User: How can a nanobody grip a site where greasy side chains lie among long, charged ones and exposed backbone? My target is a bacterial restriction endonuclease type IV Mrr domain-containing protein.

Target: MRSSQEIKLHDTIIATLKNLYTNRGAVSVATINDKIPPAFDGVGVDLIIKSQFKMIFKVETESTVTEGSAIHWKQISEKAGLFYLLVPEPLKTEASAIIKQLAIPKIIVSTYRIVDNKLRFGNLP

Starting nanobody: DVQLVESGGGLVQPGGSLRLSCAASGFTVGDAFMSWFRQAPGKEREFIGAIPAGVDFPYYAVSEKGRFTISRDNSKNTLYLQMNSLRPEDTAVYYCAAFPVIEVDPGTKGEYYWGQGTLVTVSS

The predicted pose of the binder on its target:
């Protein structure tokens, strides 16, 4: 269960990604914080970005990089084209181990960290 | 500097096959989001598919129906597009595209790099 600070971080990351891809010319960016949040086969996702190609994002925070969350990762990955799982950089190895243990196909791990009060990302398209 | 050079285009009969190559320099193809696009005369550029960085699986546009296969050879720093059962409507300029290799901060490195394209003509 996310703390109140993790909830703020999660929402900040989503807003930052929305601004980033909007500024890169995305046709649309739908987020879980919209009035009608996006869903994918009954599973909530954090962002759907349509640009030159369609990307689906799920943003995890410290408490949510777990096998329990990975059940939803697997559901998304089985039906999504481009699916990016965004995790805290220190938990990349843990997320990758869970993906391997559960044999989750076609999932791409991206990372974030906070450096000098700024979000920095790794492996974004 | 980043450079993408497509090759392998040409004239081919309907039902034929063609393999396109995209030779990359200035970065490692395995570290980039590598894509194929095409543009037929008078039409908008169309996404064909991609291989994301750090993985070995390709992703294809929903409209793609299994005639094309994307692969990557990291030892040759080259992306490939195998096209089978070609039809006249596949006539287009085919482009290779890449995102930058390693991103710590997306603000200044998020632009696509494009090759100049290779022409494929499918005609009897």
């Amino acid at each position: 269960m996310r703390s109140s600070q993790e909830i703020k971080l999660h929402d900040t990351i989503i807003a930052t990604l929305k601004n980033l891809y909007t500024n890169r010319g995305a046709v649309s960016v739908a987020t879980i914080n919209d009035k009608i949040p996006p869903a994918f086969d009954g599973v909530g996702v954090d962002l759907i970005i349509k640009s030159q190609f369609k990307m689906i994002f799920k943003v995890e925070t410290e408490s949510t990089v777990t096998e329990g969350s990975a059940i939803h990762w697997k559901q998304i990955s089985e039906k999504a084209g481009l699916f990016y799982l965004l995790v805290p950089e220190p938990l990349k190895t843990e997320a990758s181990a869970i993906i391997k243990q559960l044999a989750i196909p076609k999932i791409i791990v991206s990372t974030y960290r906070i450096v000098d009060n700024k979000l920095r990302f790794g492996n974004l398209p | 500097d980043v450079q993408l050079v497509e090759s392998g285009g040409g004239l081919v009969q309907p039902g034929g096959s063609l393999r396109l190559s995209c030779a990359a320099s200035g970065f490692t193809v395995g570290d980039a989001f590598m894509s194929w696009f095409r543009q037929a005369p008078g039409k908008e550029r169309e996404f064909i598919g991609a291989i994301p960085a750090g993985v070995d699986f390709p992703y294809y546009a929903v409209s793609e129906k299994g005639r094309f296969t994307i692969s990557r050879d990291n030892s040759k720093n080259t992306l490939y597009l195998q096209m089978n059962s070609l039809r006249p409507e596949d006539t287009a300029v085919y482009y290779c595209a890449a995102f930058p290799v390693i991103e710590v901060d997306p603000g200044t490195k998020g632009e696509y790099y494009w090759g100049q394209g290779t022409l494929v003509t499918v005609s009897s």

Reply: In principle, it must cover the nonpolar surface while compensating any polar groups it strips of water. All structures and outcomes here are computed, not measured. Numbering is sequential along each chain rather than by an antibody scheme.

User: If the starting nanobody acquires V104I, which way does binding move?

Reply: Probably nowhere; the prediction stays flat. In CDR3, Val104 makes a backbone hydrogen bond with target Phe121. The larger isoleucine only brushes that residue and others on the target, including Leu20, Arg24 and Leu124. Valine stays.

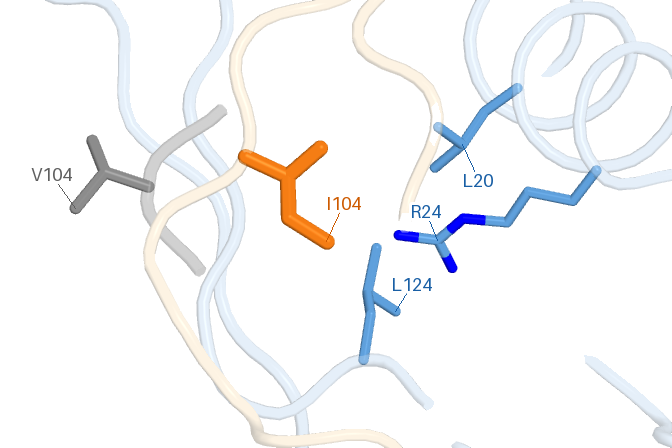
V104I near target Leu20, Arg24 and Leu124, with the old binder laid onto the new pose, the old side chain gray, the new one orange and target residues blue. Each close-up shows one of several predicted models, with close polar atoms joined by dashes; the description keeps to bonds found in a majority of the models.

User: What consequence does P52A have?

Reply: Predicted binding becomes far weaker. Pro52 in CDR2 rests against target Ile108, whereas the alanine variant cannot be placed reliably. The ring may supply both nonpolar contact and loop rigidity, and it is kept.

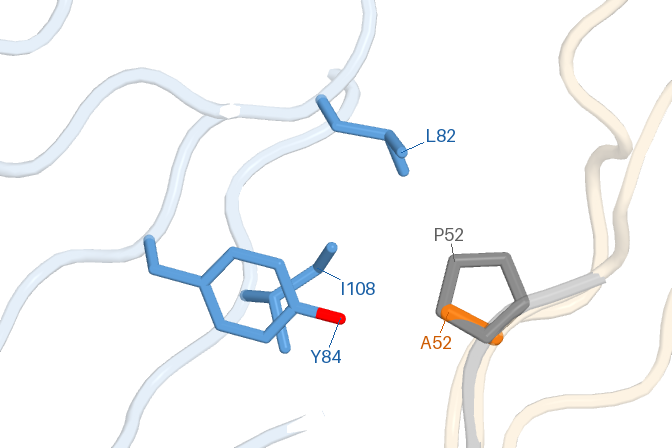
P52A laid onto the earlier pose, beside target Leu82, Tyr84 and Ile108.

User: Does the F57L variant bind less or more avidly?

Reply: Far less avidly, by prediction. Phe57 in CDR2 lies against target Lys106 and Ile108, and with leucine no dependable binding arrangement emerges. A flat ring probably covers their hydrocarbon portions better, so phenylalanine remains.

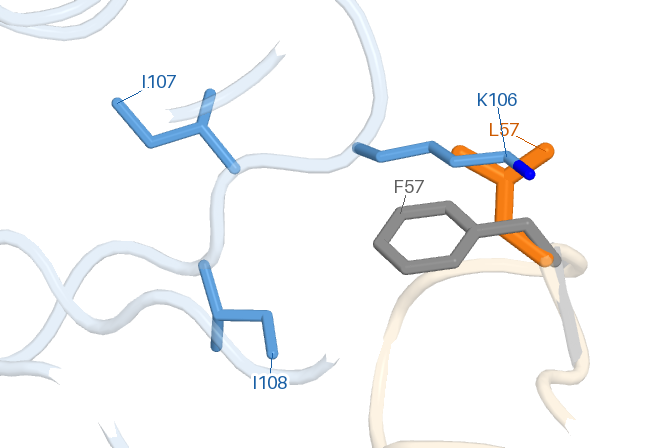
F57L laid onto the earlier pose, beside target Lys106, Ile107 and Ile108.

User: True or false: P106A+G110T would outperform the starting design.

Reply: False, a tie is expected. In CDR3, Ala106 trades proline's contact with target Phe121 for a backbone hydrogen bond to target Leu119. Thr110 hydrogen-bonds to target Arg24, which glycine only grazes. However, binder Glu103 approaches target Glu89, and their like charges may offset any gain. Neither replacement is adopted from this trial.

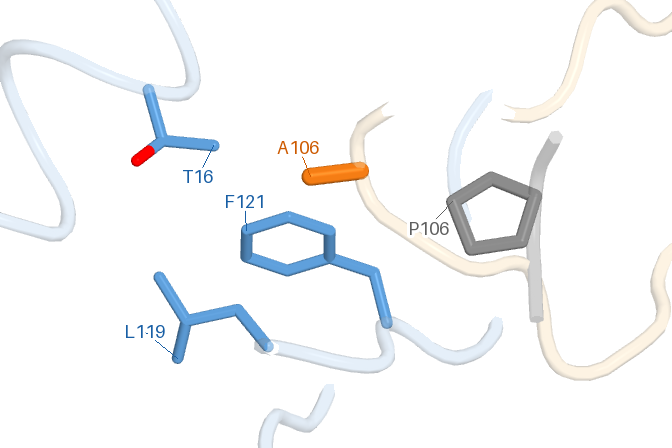
P106A near target Thr16, Leu119 and Phe121, with the old binder laid onto the new pose.

User: Suppose the starting design acquires I102T. Where does binding go?

Reply: Upward, the prediction says. Ile102 in CDR3 has no lasting target contact, while Thr102 forms a backbone hydrogen bond with target Asn123. Since that bond involves no side chain, threonine may help indirectly, by letting the loop settle. This becomes the best design so far.

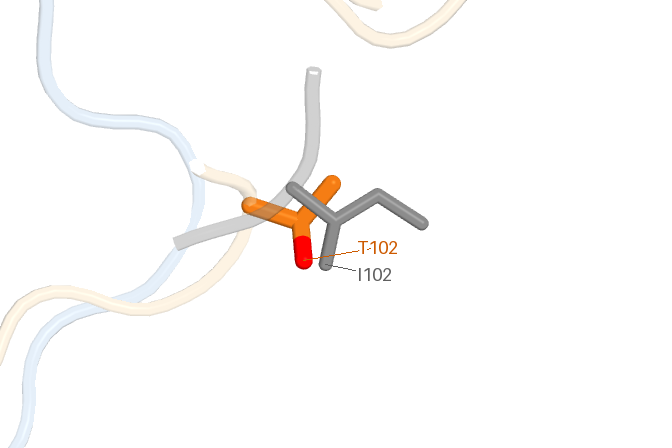
I102T, with no target residue close enough to be drawn.

User: What does adding D105E do?

Reply: Modelled binding becomes weaker. Either acid at this CDR3 position touches target Arg120 and forms a salt bridge with it, and binder Val101 even gains contact with target Asn123. The contacts do not explain the decline. Aspartate stays.

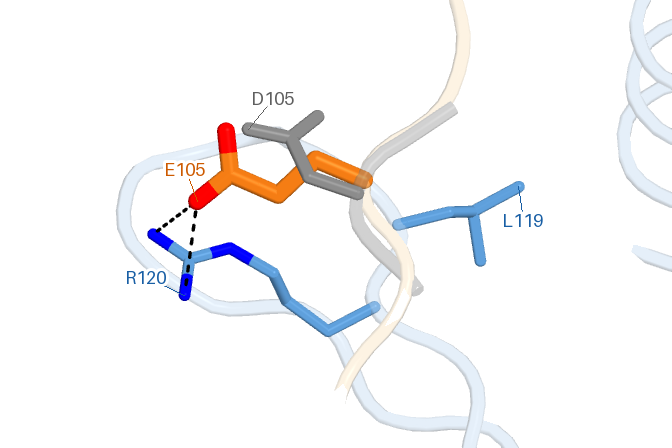
D105E beside target Leu119 and Arg120.

User: Is A53T+P106V less or more avid than the best design so far?

Reply: It is predicted to be far less avid. Beforehand, Ala53 in CDR2 skims target Asn123, and binder Pro106 nestles against target Thr16, Leu119 and Phe121. The variant has no trustworthy pose. Either branched side chain might disturb its loop, but their effects cannot be separated, and both are dropped.

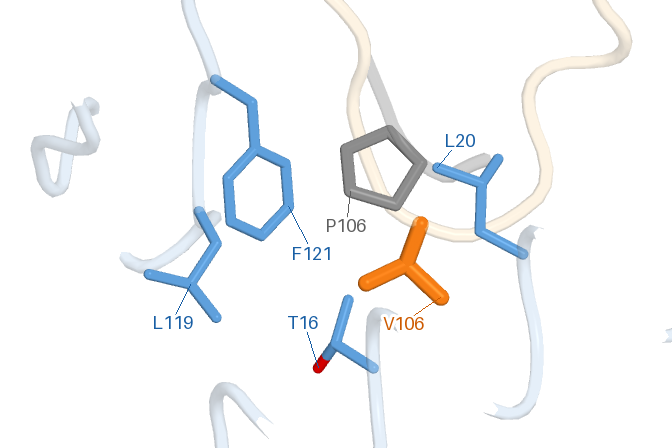
P106V beside target Thr16, Leu20, Leu119 and Phe121.

User: True or false: V104I+P106A would beat the best design so far.

Reply: True, it is expected to bind better. Binder Ile104 keeps valine's contacts with target Leu20 and Leu124 and its backbone bond to target Phe121, and now also presses against that phenylalanine. Binder Ala106 gives up proline's contacts. Fuller nonpolar packing with a more flexible loop may explain the gain, though neither replacement earns the credit alone. Both appear in earlier ties without Thr102, so context seems to matter. The pair is carried forward.

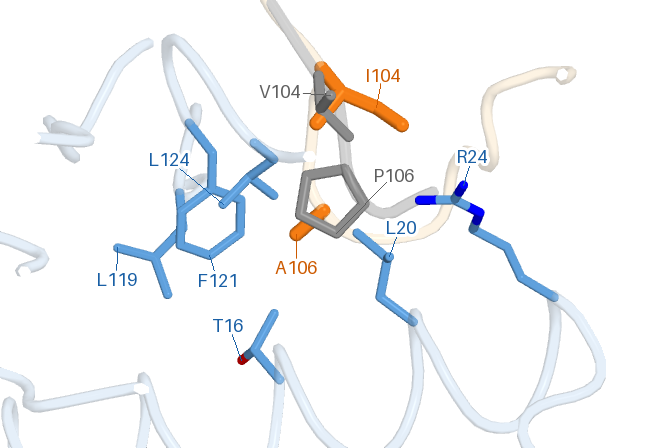
V104I+P106A among target Thr16, Leu20, Arg24, Leu119, Phe121 and Leu124.

User: If that design takes on F57N+A106S, which way does binding move?

Reply: Sharply downward, by prediction. Binder Phe57 leans on target Lys106, while binder Ala106 has no steady partner; after the replacements, no reliable complex emerges. Given the F57L result, losing the aromatic ring is the likelier cause, although serine may contribute. Neither is kept.

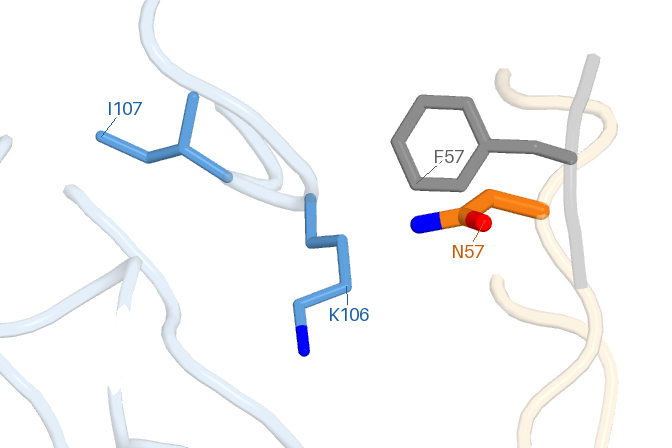
F57N beside target Lys106 and Ile107.

User: What effect does V55G have?

Reply: Computed binding becomes far weaker. Val55 in CDR2 covers target Ile108, whereas glycine makes no stable contact. The hydrogen bonds from binder Ala53 and Thr102 to target Asn123 also vanish, suggesting that removing this side chain loosens the wider interface. Valine remains.

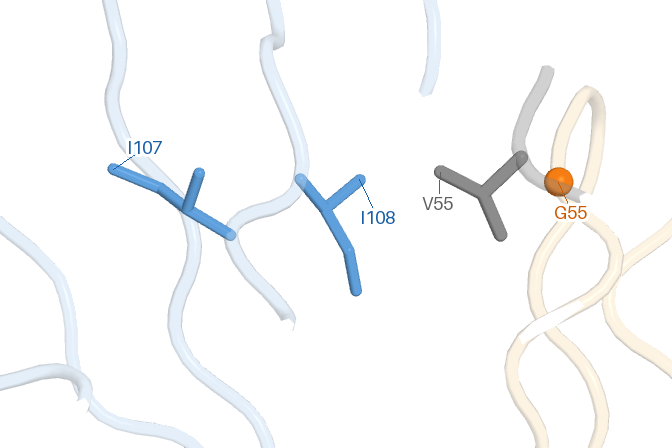
V55G beside target Ile107 and Ile108.

User: Does F33V bind less or more avidly than the best design so far?

Reply: Less avidly, as modelled. Phe33 in CDR1 spans target Phe53, Leu82 and Pro125, and the shorter valine misses Leu82. Binder Pro52 picks up that contact amid other shifts, but the same two bonds to target Asn123 disappear. Valine seems too small for this nonpolar patch and is set aside.

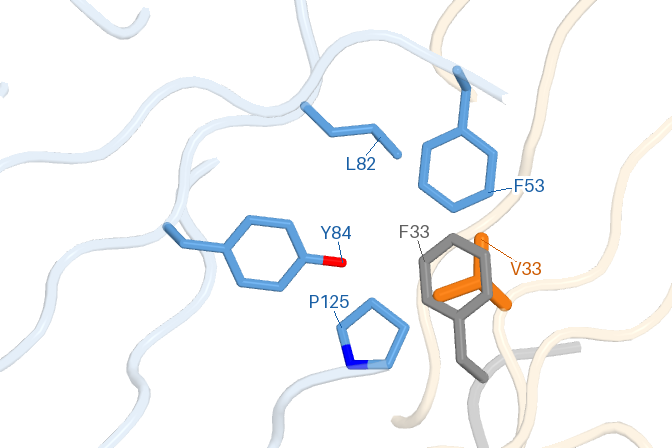
F33V beside target Phe53, Leu82, Tyr84 and Pro125.

User: True or false: I104V+Y112R would outperform the best design so far.

Reply: False, the two are predicted to tie. Binder Val104 stops packing against target Phe121 but keeps the backbone bond. Also in CDR3, Arg112 retains tyrosine's contact with target Phe53 while losing target Pro125. Those lost contacts appear dispensable, unless the replacements offset each other. The design stays as it is.

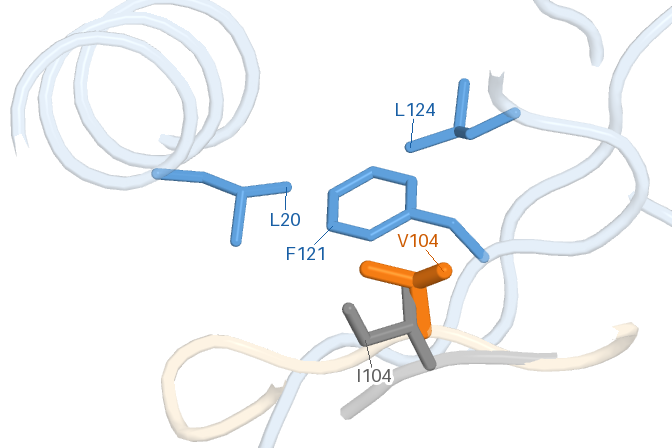
I104V beside target Leu20, Phe121 and Leu124.

User: Where would binding move with V55L+G110Y?

Reply: Downward, according to the prediction. Binder Leu55 still meets target Ile108, and binder Tyr110, like glycine, hardly reaches target Arg24. Meanwhile, binder Ala53 loses its hydrogen bond to target Asn123. Extra bulk at either position may shift the fit, and both replacements are discarded.

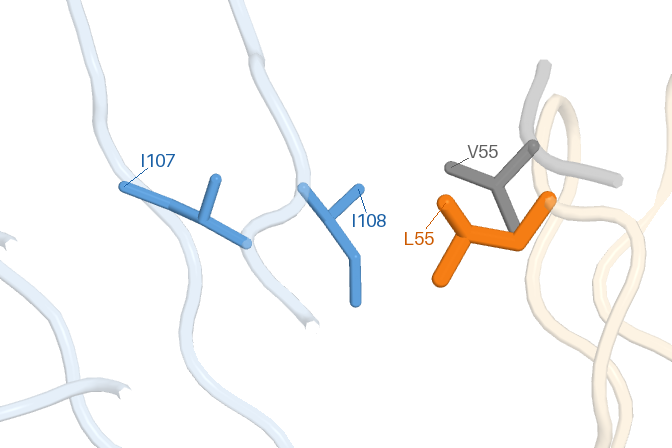
V55L beside target Ile107 and Ile108.

User: What consequence does P52M have?

Reply: Expected binding becomes far weaker. Binder Pro52 sits against target Ile108, but methionine leaves the complex without a credible pose. Since both smaller and longer nonpolar side chains fare badly, proline's shape and backbone constraint probably matter. It stays.

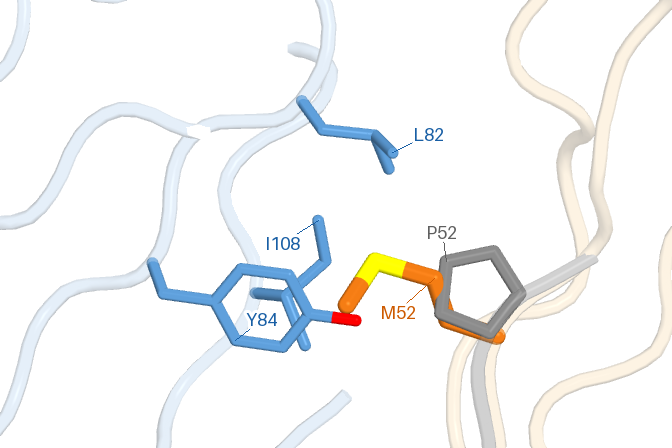
P52M laid onto the earlier pose, beside target Leu82, Tyr84 and Ile108.

User: Would F33L+Y59F bind less or more avidly?

Reply: Less avidly, the prediction indicates. Binder Leu33 keeps phenylalanine's partners, and Phe59 in CDR2 adds target Lys106 and Ile108 to tyrosine's contacts with target Gly81 and Leu82. Yet the bonds to target Asn123 are lost, and binder Phe99 moves from target Pro125 to Gln52 and Phe53. The added packing apparently fails to repay those losses. Neither replacement can be blamed alone, and neither is kept.

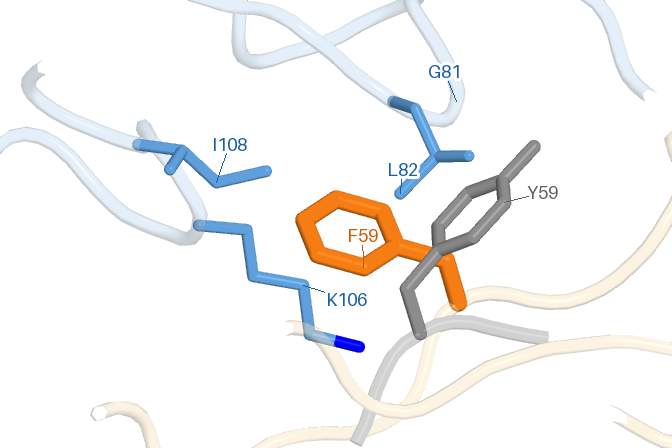
Y59F beside target Gly81, Leu82, Lys106 and Ile108.

User: True or false: F99M would outperform the best design so far.

Reply: True, stronger binding is predicted. Phe99 in CDR3 touches target Arg24 and Pro125, while methionine keeps only Pro125. Binder Val101 takes over from Thr102 in bonding to target Asn123, binder Tyr59 gains target Phe53, and binder Ile104 loses target Leu20. The flexible side chain may let the loops seat better. It is carried forward.

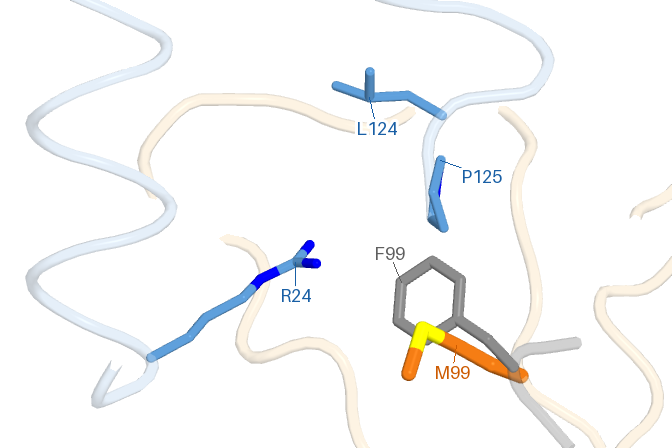
F99M beside target Arg24, Leu124 and Pro125.

User: Which design ranks highest overall?

Reply: The one carrying F99M+I102T+V104I+P106A, which has a confidently modelled interface and is predicted to bind far better than the start.

Its sequence: DVQLVESGGGLVQPGGSLRLSCAASGFTVGDAFMSWFRQAPGKEREFIGAIPAGVDFPYYAVSEKGRFTISRDNSKNTLYLQMNSLRPEDTAVYYCAAMPVTEIDAGTKGEYYWGQGTLVTVSS

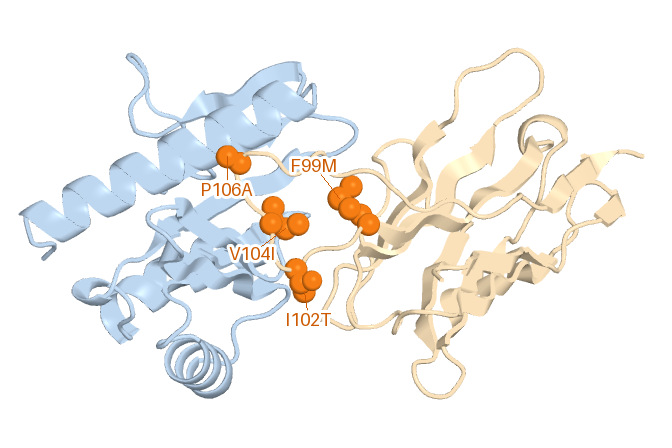
The whole final complex, with the target pale blue, the binder pale orange and side chains that differ from the start as orange spheres.

User: What does this target want from a binder?

Reply: The predictions favor an aromatic cover for target Phe53 and its surroundings, supplied by binder Phe33 and Tyr59 with the untested framework residues Phe37 and Phe47. Around target Lys106 and Ile108, they favor a CDR2 with rigid Pro52, compact nonpolar Val55 and aromatic Phe57.

In CDR3, they favor flexible Met99 against target Pro125, and backbone hydrogen bonds from Val101, Glu103 and Ile104 to the target stretch from Phe121 to Leu124. Binder Glu103 also supplies a negative charge for target Arg113 and Arg120. The preferred loop has small, polar Thr102, aspartate rather than glutamate at 105, and Ile104 together with Ala106.

The predictions argue against replacing binder Pro52, removing the rings at 33 or 57, or stripping the side chain at 55. Several weaker variants also lose their hydrogen bonds to target Asn123, so extra packing at that price looks like a poor trade.